Student: The target is a toxin from Methylobacterium, possibly just one domain of it, and the binder is a 77-residue minibinder.

Target: MSGYVLTPAAQADVAEIWDYTAERWSREQATAYIRAIQEACEGLASGMRISRPVDVKPGYLKTNVKSHFIIFRRDDAGLVTVVRILHSRMDVERHLR

Starting binder: MNEEDSYISAEYFWEGTLIAAEIFFDFVDENRSKRKYSREDLFKLWKRAYKYFRKNGLSEKEAKAIIKIFFPVFIGR

The predicted pose of the binder on its target:
């Protein structure tokens, strides 16, 4: 058990980040970006990564990795659900539901 | 709830994503001169990705889930 899961929307966000990064810079940088997101998710699951509340959405938490926020929830058992991974300049309220 | 909502373990998701990204990115590069892709081209891409994932240890369910994520990202919605 990895201690976290990603919603289908979050999985698509990862693919989009790789695509954008690879097109804009390089495949190597895209892969490094994805590995940074993976490491952040592992840190959330372990409890070692600092997070903050999403002010406009009660019950949601966020942590920053590079130019993105990982938007997630944590249940009573400690399972992290990554809901979205959004660019830090995006309107988080409009992209959460 | 729906068991399909937990299709891929986190470990398999990351490795599958990096593999898929290369396959789909290469396809777009190989076909950049086209304004749109034929159904045959898209089917060949699907088969290439699916066979690669299965050969690399992903289950049928896992392979289909990753391809489902990548098609709308790279090819269209």
């Amino acid at each position: 058990m990895s201690g976290y899961v990603l919603t289908p929307a979050a999985q698509a966000d990862v693919a989009e980040i790789w695509d954008y990064t690879a097109e804009r810079w390089s495949r190597e940088q895209a892969t490094a970006y994805i590995r940074a997101i993976q490491e952040a998710c592992e840190g959330l699951a372990s409890g070692m990564r600092i997070s903050r509340p999403v002010d406009v959405k009660p019950g949601y938490l966020k942590t920053n990795v590079k130019s993105h926020f990982i938007i997630f929830r944590r249940d009573d058992a400690g399972l992290v659900t990554v809901v979205r991974i959004l660019h830090s300049r995006m309107d988080v309220e409009r992209h959460l539901r | 709830m729906n068991e399909e909502d937990s299709y891929i373990s986190a470990e398999y998701f990351w490795e599958g994503t990096l593999i898929a990204a290369e396959i789909f990115f290469d396809f777009v590069d190989e076909n950049r001169s086209k304004r749109k892709y034929s159904r045959e081209d898209l089917f060949k891409l699907w088969k290439r990705a699916y066979k690669y994932f299965r050969k690399n240890g992903l289950s049928e369910k896992e392979a289909k889930a990753i391809i489902k994520i990548f098609f709308p990202v790279f090819i269209g919605r």

Where do they meet?

Tutor: Binder helices 1 and 3 lie against a largely helical target surface, spanning Pro8 to Cys41, and the strand containing Tyr4 and Leu6. All structures and binding effects here are computed predictions, not measurements.

Student: The first trial mutates the binder with E22D/F25L/R77N. Glu22 touches target Trp18 and salt-bridges Arg27, Phe25 contacts target Trp18, Ala22, Glu23 and Arg27, and Arg77 has no steady partner. What happens?

Tutor: The modelled interaction gets weaker. Asp22 keeps the bridge but loses target Trp18, while Leu25 reaches only Trp18 and Arg27. The smaller side chains probably cover less surface, though their effects can't be separated.

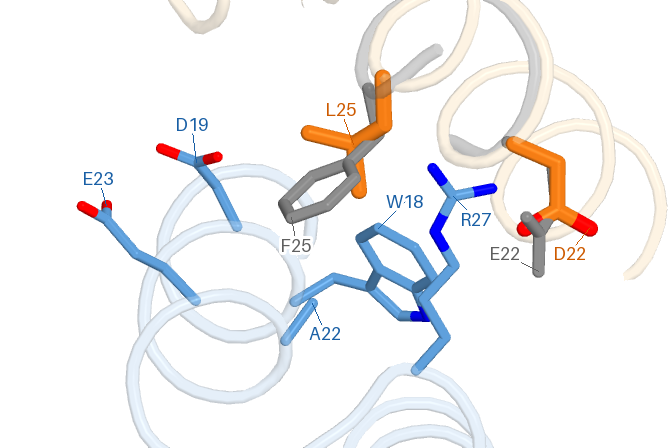
F25L and E22D near target Trp18, Ala22, Glu23 and Arg27, with old side chains gray, new ones orange and target residues blue. The close-ups each come from a single predicted structure, whose polar contacts are dashed; a bond that most other predictions lack is treated as absent in the text.

Student: What about A10M/E22W/I69L? Besides Glu22, this replaces Ala10, against target Tyr4, and Ile69, against target Gln11 and Ala12.

Tutor: It ranks worse than the baseline, still the starting design. Met10 adds target Ser2 and Val5, but Trp22 cannot salt-bridge Arg27 and leaves Trp18, and Leu69 loses Ala12. The losses may outweigh the gains.

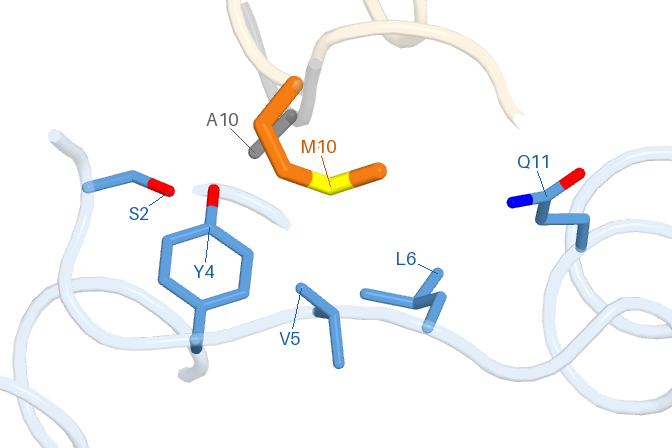
A10M beside target Ser2, Tyr4 and Val5.

Student: And S6G, in a binder loop with no lasting target contact?

Tutor: The ranking is about level, so the baseline stays. Gly6 finds no partner either.

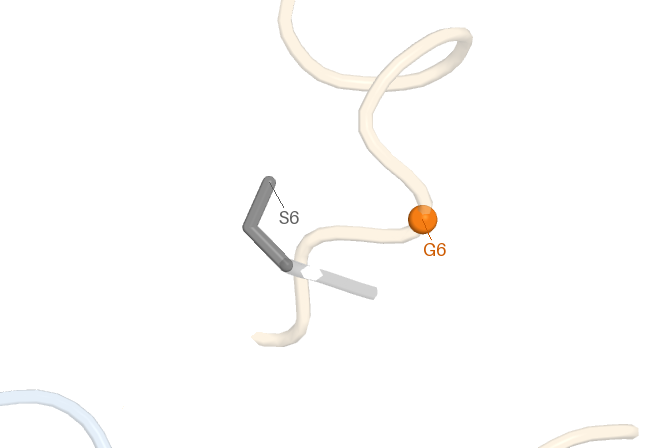
S6G, with the old binder overlaid on the new pose and no target residue close enough to draw.

Student: Next is Y12V/L18I/F70M. Tyr12 has no steady partner, Leu18 rests on target Thr31, Ile34 and Arg35, and Phe70 on target Ala15.

Tutor: The calculation favors it, and it becomes the baseline. All three positions keep the contacts they had. Binder Tyr7 gains target Val5, while binder Trp14 loses target Cys41. These contacts don't explain the improvement or single out one mutation.

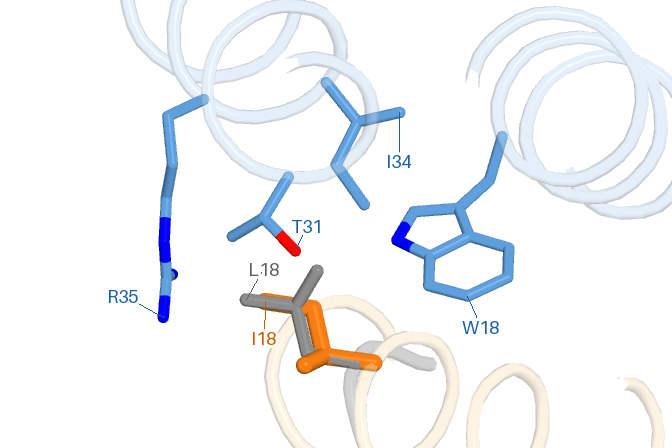
L18I among target Trp18, Thr31, Ile34 and Arg35.

Student: How does F74Y fare? Phe74 lies against target Trp18 and Asp19.

Tutor: It scores far below the baseline. Tyr74 touches the same residues, so the contacts offer no explanation. Perhaps its hydroxyl is shielded from water without gaining a hydrogen bond.

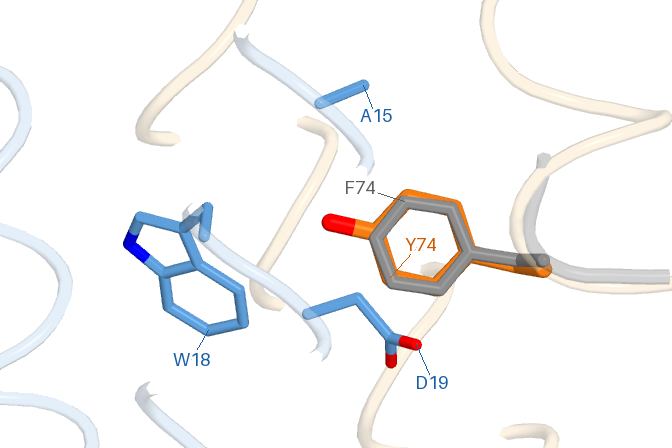
F74Y near target Ala15, Trp18 and Asp19.

Student: What does A21E do, where Ala21 meets target Trp18?

Tutor: The modelled interaction gets much weaker. Glu21 keeps that contact and hydrogen-bonds to target Thr31, but binder Glu22 loses target Trp18 and binder Phe25 loses target Glu23. A long, charged side chain may crowd this spot and displace its neighbors.

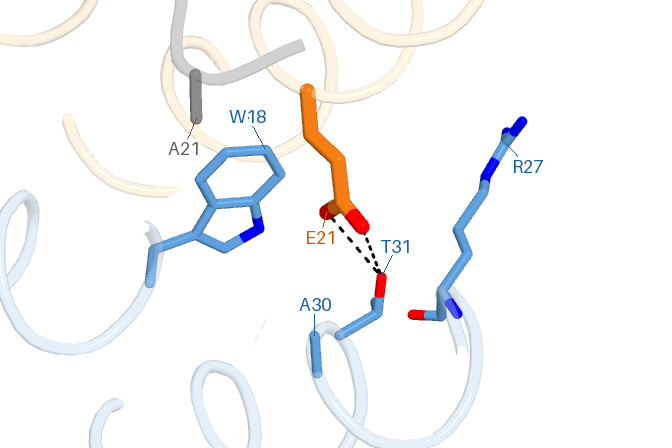
A21E near target Trp18, Arg27 and Thr31.

Student: K34E reverses a charge in a binder loop with no steady hold on the target. Does it matter?

Tutor: It underperforms in silico. Glu34 has no partner either, leaving the drop unexplained by contacts.

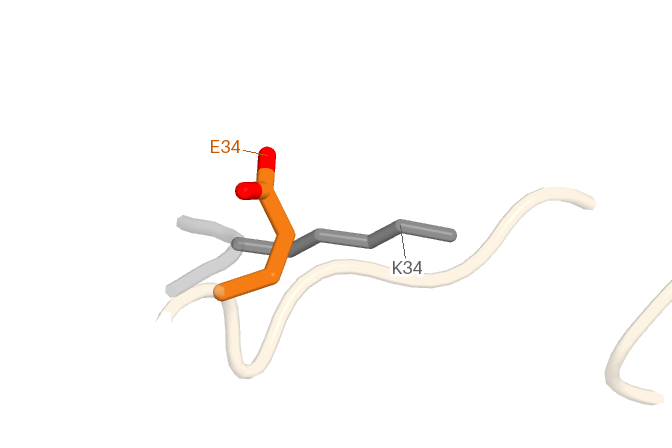
K34E, with no target residue close enough to draw.

Student: And A10P, where helix 1 touches target Tyr4?

Tutor: This ranks better and joins the baseline. Pro10 contacts target Ser2 as well as Tyr4, and binder Trp14 regains target Cys41. Proline is often tolerated near the start of a helix, and here its ring may add packing while steadying the backbone.

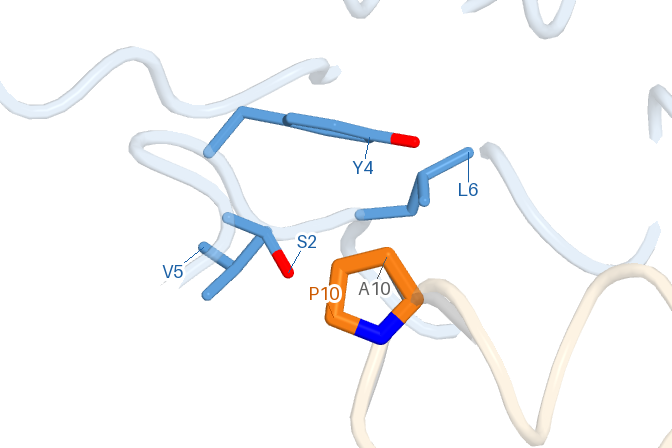
A10P beside target Ser2, Tyr4, Val5 and Leu6.

Student: What of I18E? Ile18 sits on target Thr31, Ile34 and Arg35.

Tutor: The calculation disfavors it. Glu18 touches target Trp18 and salt-bridges Arg35, but gives up Thr31 and Ile34, and binder Glu15 loses its own bridge to Arg35. It seems to trade nonpolar packing for a charge pairing the binder already had.

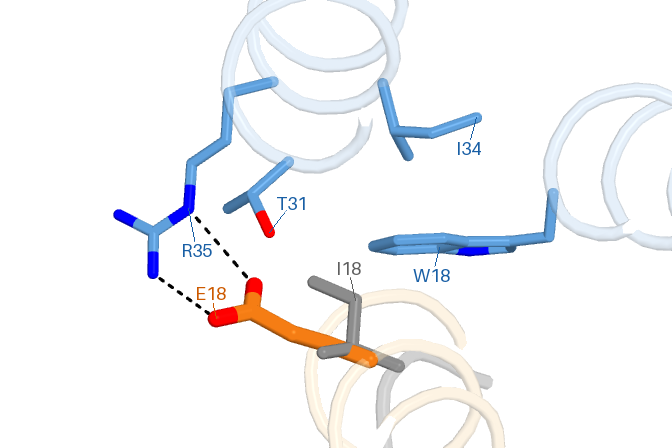
I18E among target Trp18, Thr31, Ile34 and Arg35.

Student: Then W14S. Trp14 hydrogen-bonds to target Tyr4 and contacts Leu6, Val14, Ile34, Ile37, Gln38 and Cys41.

Tutor: The design ranks far worse. Ser14 reaches only target Gln38, presumably leaving a largely hydrophobic pocket empty. Further along the helix, binder Glu22 loses both its target partners.

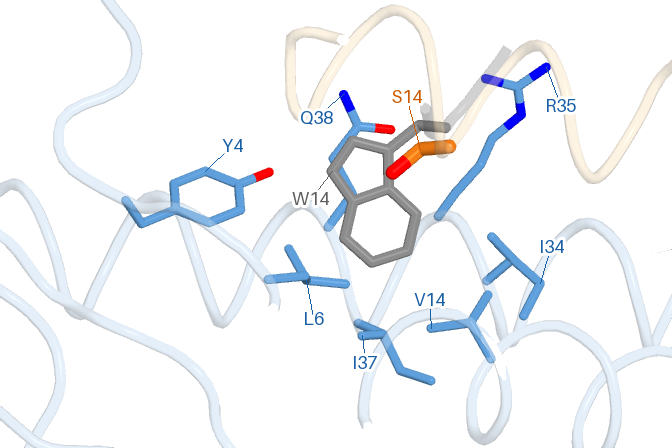
W14S amid target Tyr4, Leu6, Val14, Ile34, Ile37 and Gln38.

Student: How about S6G/Y7W/A21S? Neither Ser6 nor Tyr7 holds the target steadily in this baseline, and Ala21 touches target Trp18.

Tutor: It scores about the same, and the baseline stands. The loop positions remain unengaged, Ser21 keeps target Trp18, and binder Thr17 gains target Ala15. Serine appears small enough to fit, at least in this combination.

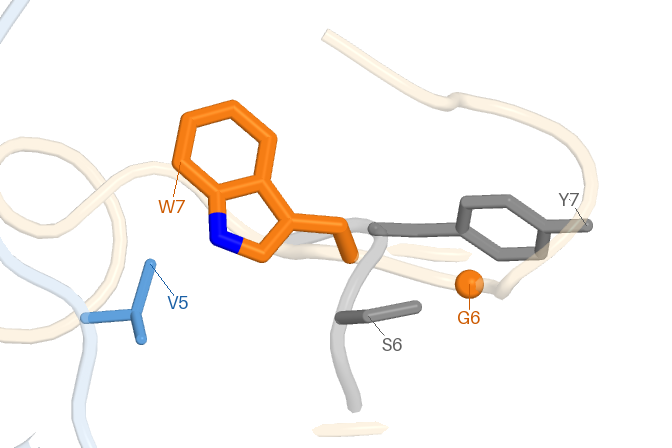
Y7W and S6G near target Val5.

Student: Now F13Y/T17H/D26E. Phe13 contacts target Leu6, Gln11 and Val14, Thr17 grazes target Val14 and Ala15, and Asp26 salt-bridges target Arg27.

Tutor: The modelled interaction weakens. Tyr13 hydrogen-bonds to the backbone of target Gln11 but loses Leu6. His17 contacts target Val14, Ala15, Trp18 and Ile34, while binder Ile18 loses Ile34 and Glu26 makes no bridge. The new contacts may come at the expense of better ones.

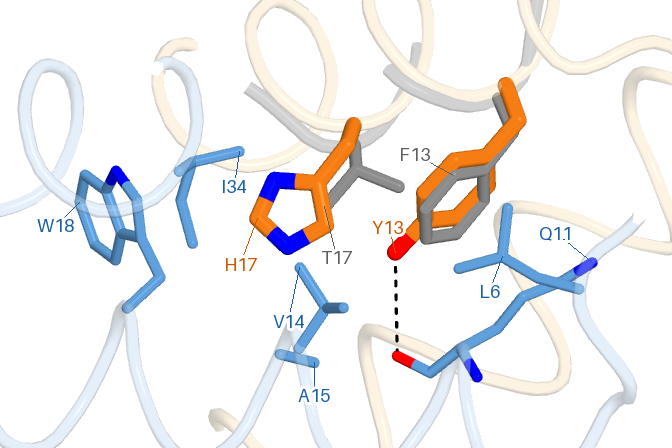
F13Y and T17H near target Leu6, Gln11, Val14, Ala15, Trp18 and Ile34.

Student: And E11Q/I18D/F74L? Glu11 just brushes target Ser2, Ile18 covers target Thr31, Ile34 and Arg35, and Phe74 meets target Trp18 and Asp19.

Tutor: It falls far below the baseline in silico. Gln11 still brushes Ser2, but neither Asp18 nor Leu74 holds the target, and binder Glu15 loses its bridge. Giving up packing on both helices is a likely cause.

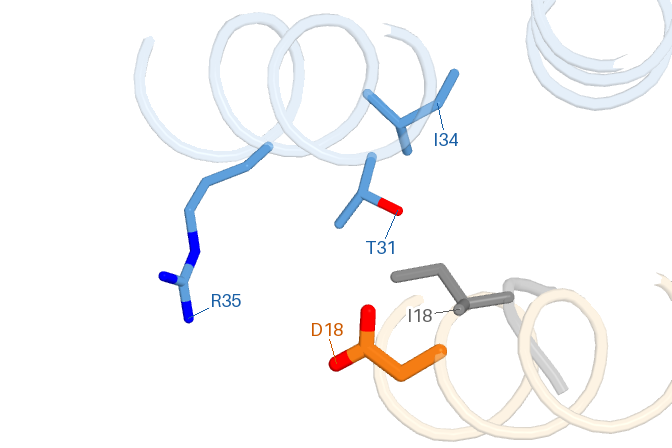
I18D near target Thr31, Ile34 and Arg35.

Student: What happens with A21E/D26L/R32N? Ala21 touches target Trp18, Asp26 pairs with target Arg27, and Arg32 skims target Glu23.

Tutor: It is strongly disfavored by the calculation. Glu21 hydrogen-bonds to target Trp18 and Thr31, while Leu26 and Asn32 have no steady partners. A21E brought a large drop alone, so it could account for much of this.

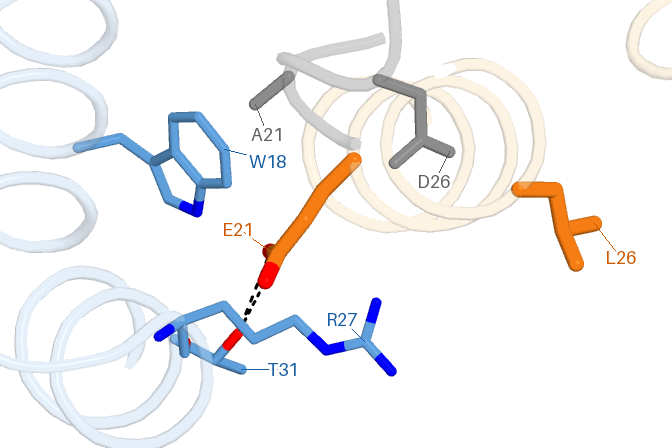
A21E and D26L near target Trp18, Arg27 and Thr31.

Student: And F74I, replacing the ring against target Trp18 and Asp19?

Tutor: That ranks worse. Ile74 keeps neither contact, probably lacking the ring's reach and flat face. With the tyrosine and leucine variants, this suggests the site prefers an aromatic ring without a polar tip.

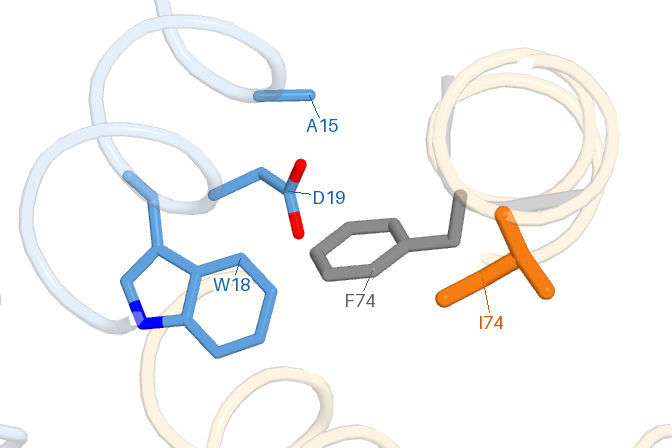
F74I near target Ala15, Trp18 and Asp19.

Student: What about A21M, again at the alanine facing target Trp18?

Tutor: The design underperforms in silico. Met21 adds target Thr31, but binder Ile18 loses target Arg35 and binder Glu22 loses target Trp18. Methionine is uncharged, so bulk itself seems unwelcome, with glutamate's charge perhaps adding to its larger penalty.

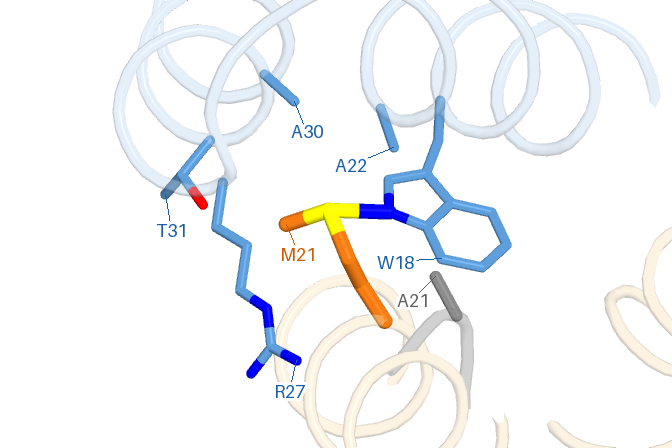
A21M near target Trp18, Arg27 and Thr31.

Student: How does V73E do? Val73 rests on target Ala12, Ala15 and Glu16.

Tutor: The modelled interaction gets weaker, and Glu73 makes no steady contact. A carboxylate is probably a poor match for two alanines and may be repelled by target Glu16.

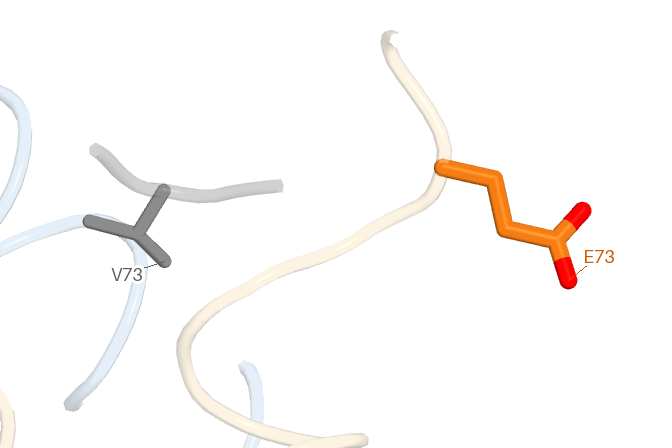
V73E, with the old binder overlaid on the new pose and no target residue close enough to draw.

Student: And A21V/E22M/V73F? Ala21 and Glu22 touch target Trp18, Glu22 also bridges to target Arg27, and Val73 covers target Ala12, Ala15 and Glu16.

Tutor: It scores far below the baseline. Val21 keeps target Trp18, but Met22 only grazes Arg27 and Phe73 has no stable contact. The lost bridge and added bulk may both contribute.

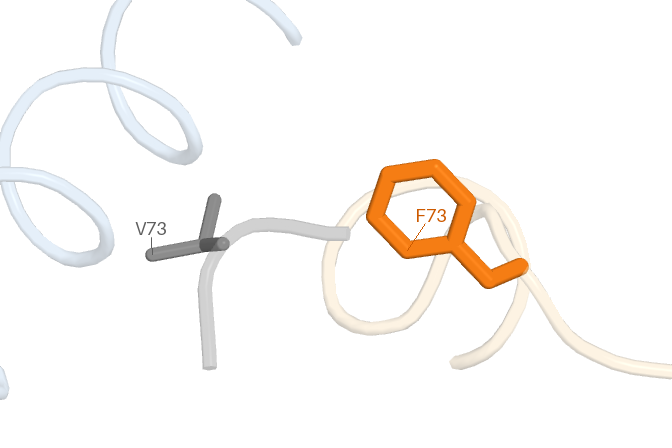
V73F, with the old binder overlaid on the new pose and no target residue close enough to draw.

Student: What of E11K/W14Y/D26Y? Glu11 brushes target Ser2, Trp14 fills the pocket by target Tyr4, and Asp26 pairs with target Arg27.

Tutor: It ranks much worse. Tyr14 keeps several pocket contacts but loses target Val14, Cys41 and the hydrogen bond to Tyr4. Tyr26 makes no bridge, and Lys11 only grazes target Met1. A smaller ring may underfill the pocket, though these mutations can't be judged separately.

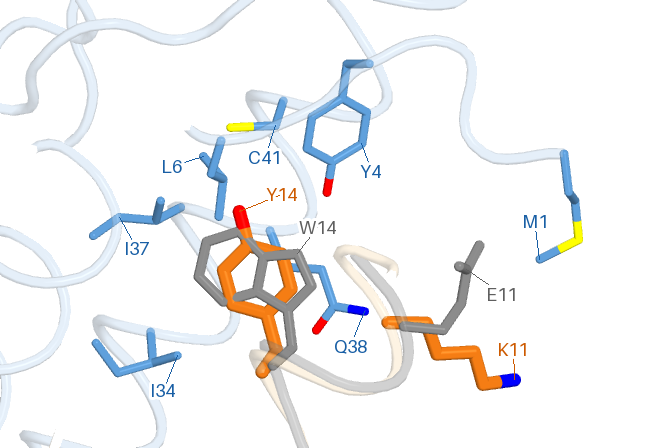
W14Y and E11K near target Met1, Tyr4, Leu6, Ile34, Ile37, Gln38 and Cys41.

Student: Which design comes out best overall?

Tutor: The one carrying A10P/Y12V/L18I/F70M. It ranks far better than the start, and its interface is predicted with confidence.

Final binder: MNEEDSYISPEVFWEGTIIAAEIFFDFVDENRSKRKYSREDLFKLWKRAYKYFRKNGLSEKEAKAIIKIMFPVFIGR

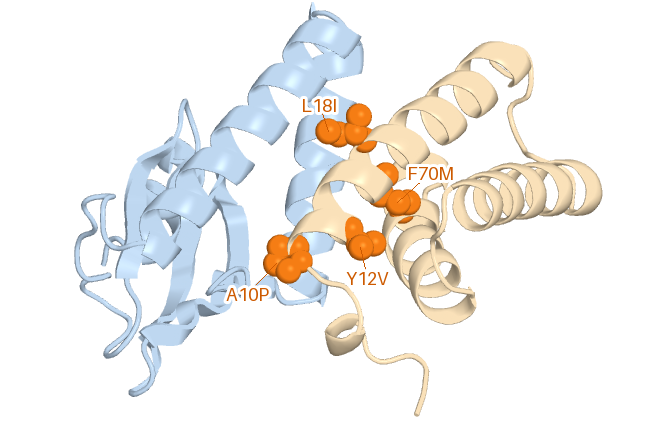
The whole final complex, with the target pale blue, the binder pale orange and side chains that differ from the start as orange spheres.

Student: So what does this target want from a binder?

Tutor: On helix 1, the predictions favor Trp14 filling the pocket around target Tyr4, Leu6, Ile34 and Ile37, with Pro10 against Ser2 and Tyr4. They favor a branched nonpolar residue at binder position 18 and a small one at 21, facing target Trp18. On helix 3, they favor compact Val73 and the plain ring of Phe74, while Ile69 and Met70 cover target Ala12 and Ala15.

The best design also keeps binder Phe13 and Phe25 for packing, Glu15 paired with target Arg35, and Glu22 and Asp26 paired with target Arg27. The evidence for these is less direct, since Glu15 is never mutated and the others change only in combinations.

The calculation disfavors shrinking binder Trp14, long side chains at 21, acids at 18 or 73, tyrosine or isoleucine at 74, and glutamate at 34. Here, a new hydrogen bond or salt bridge is not predicted to make up for disturbing the packing around it.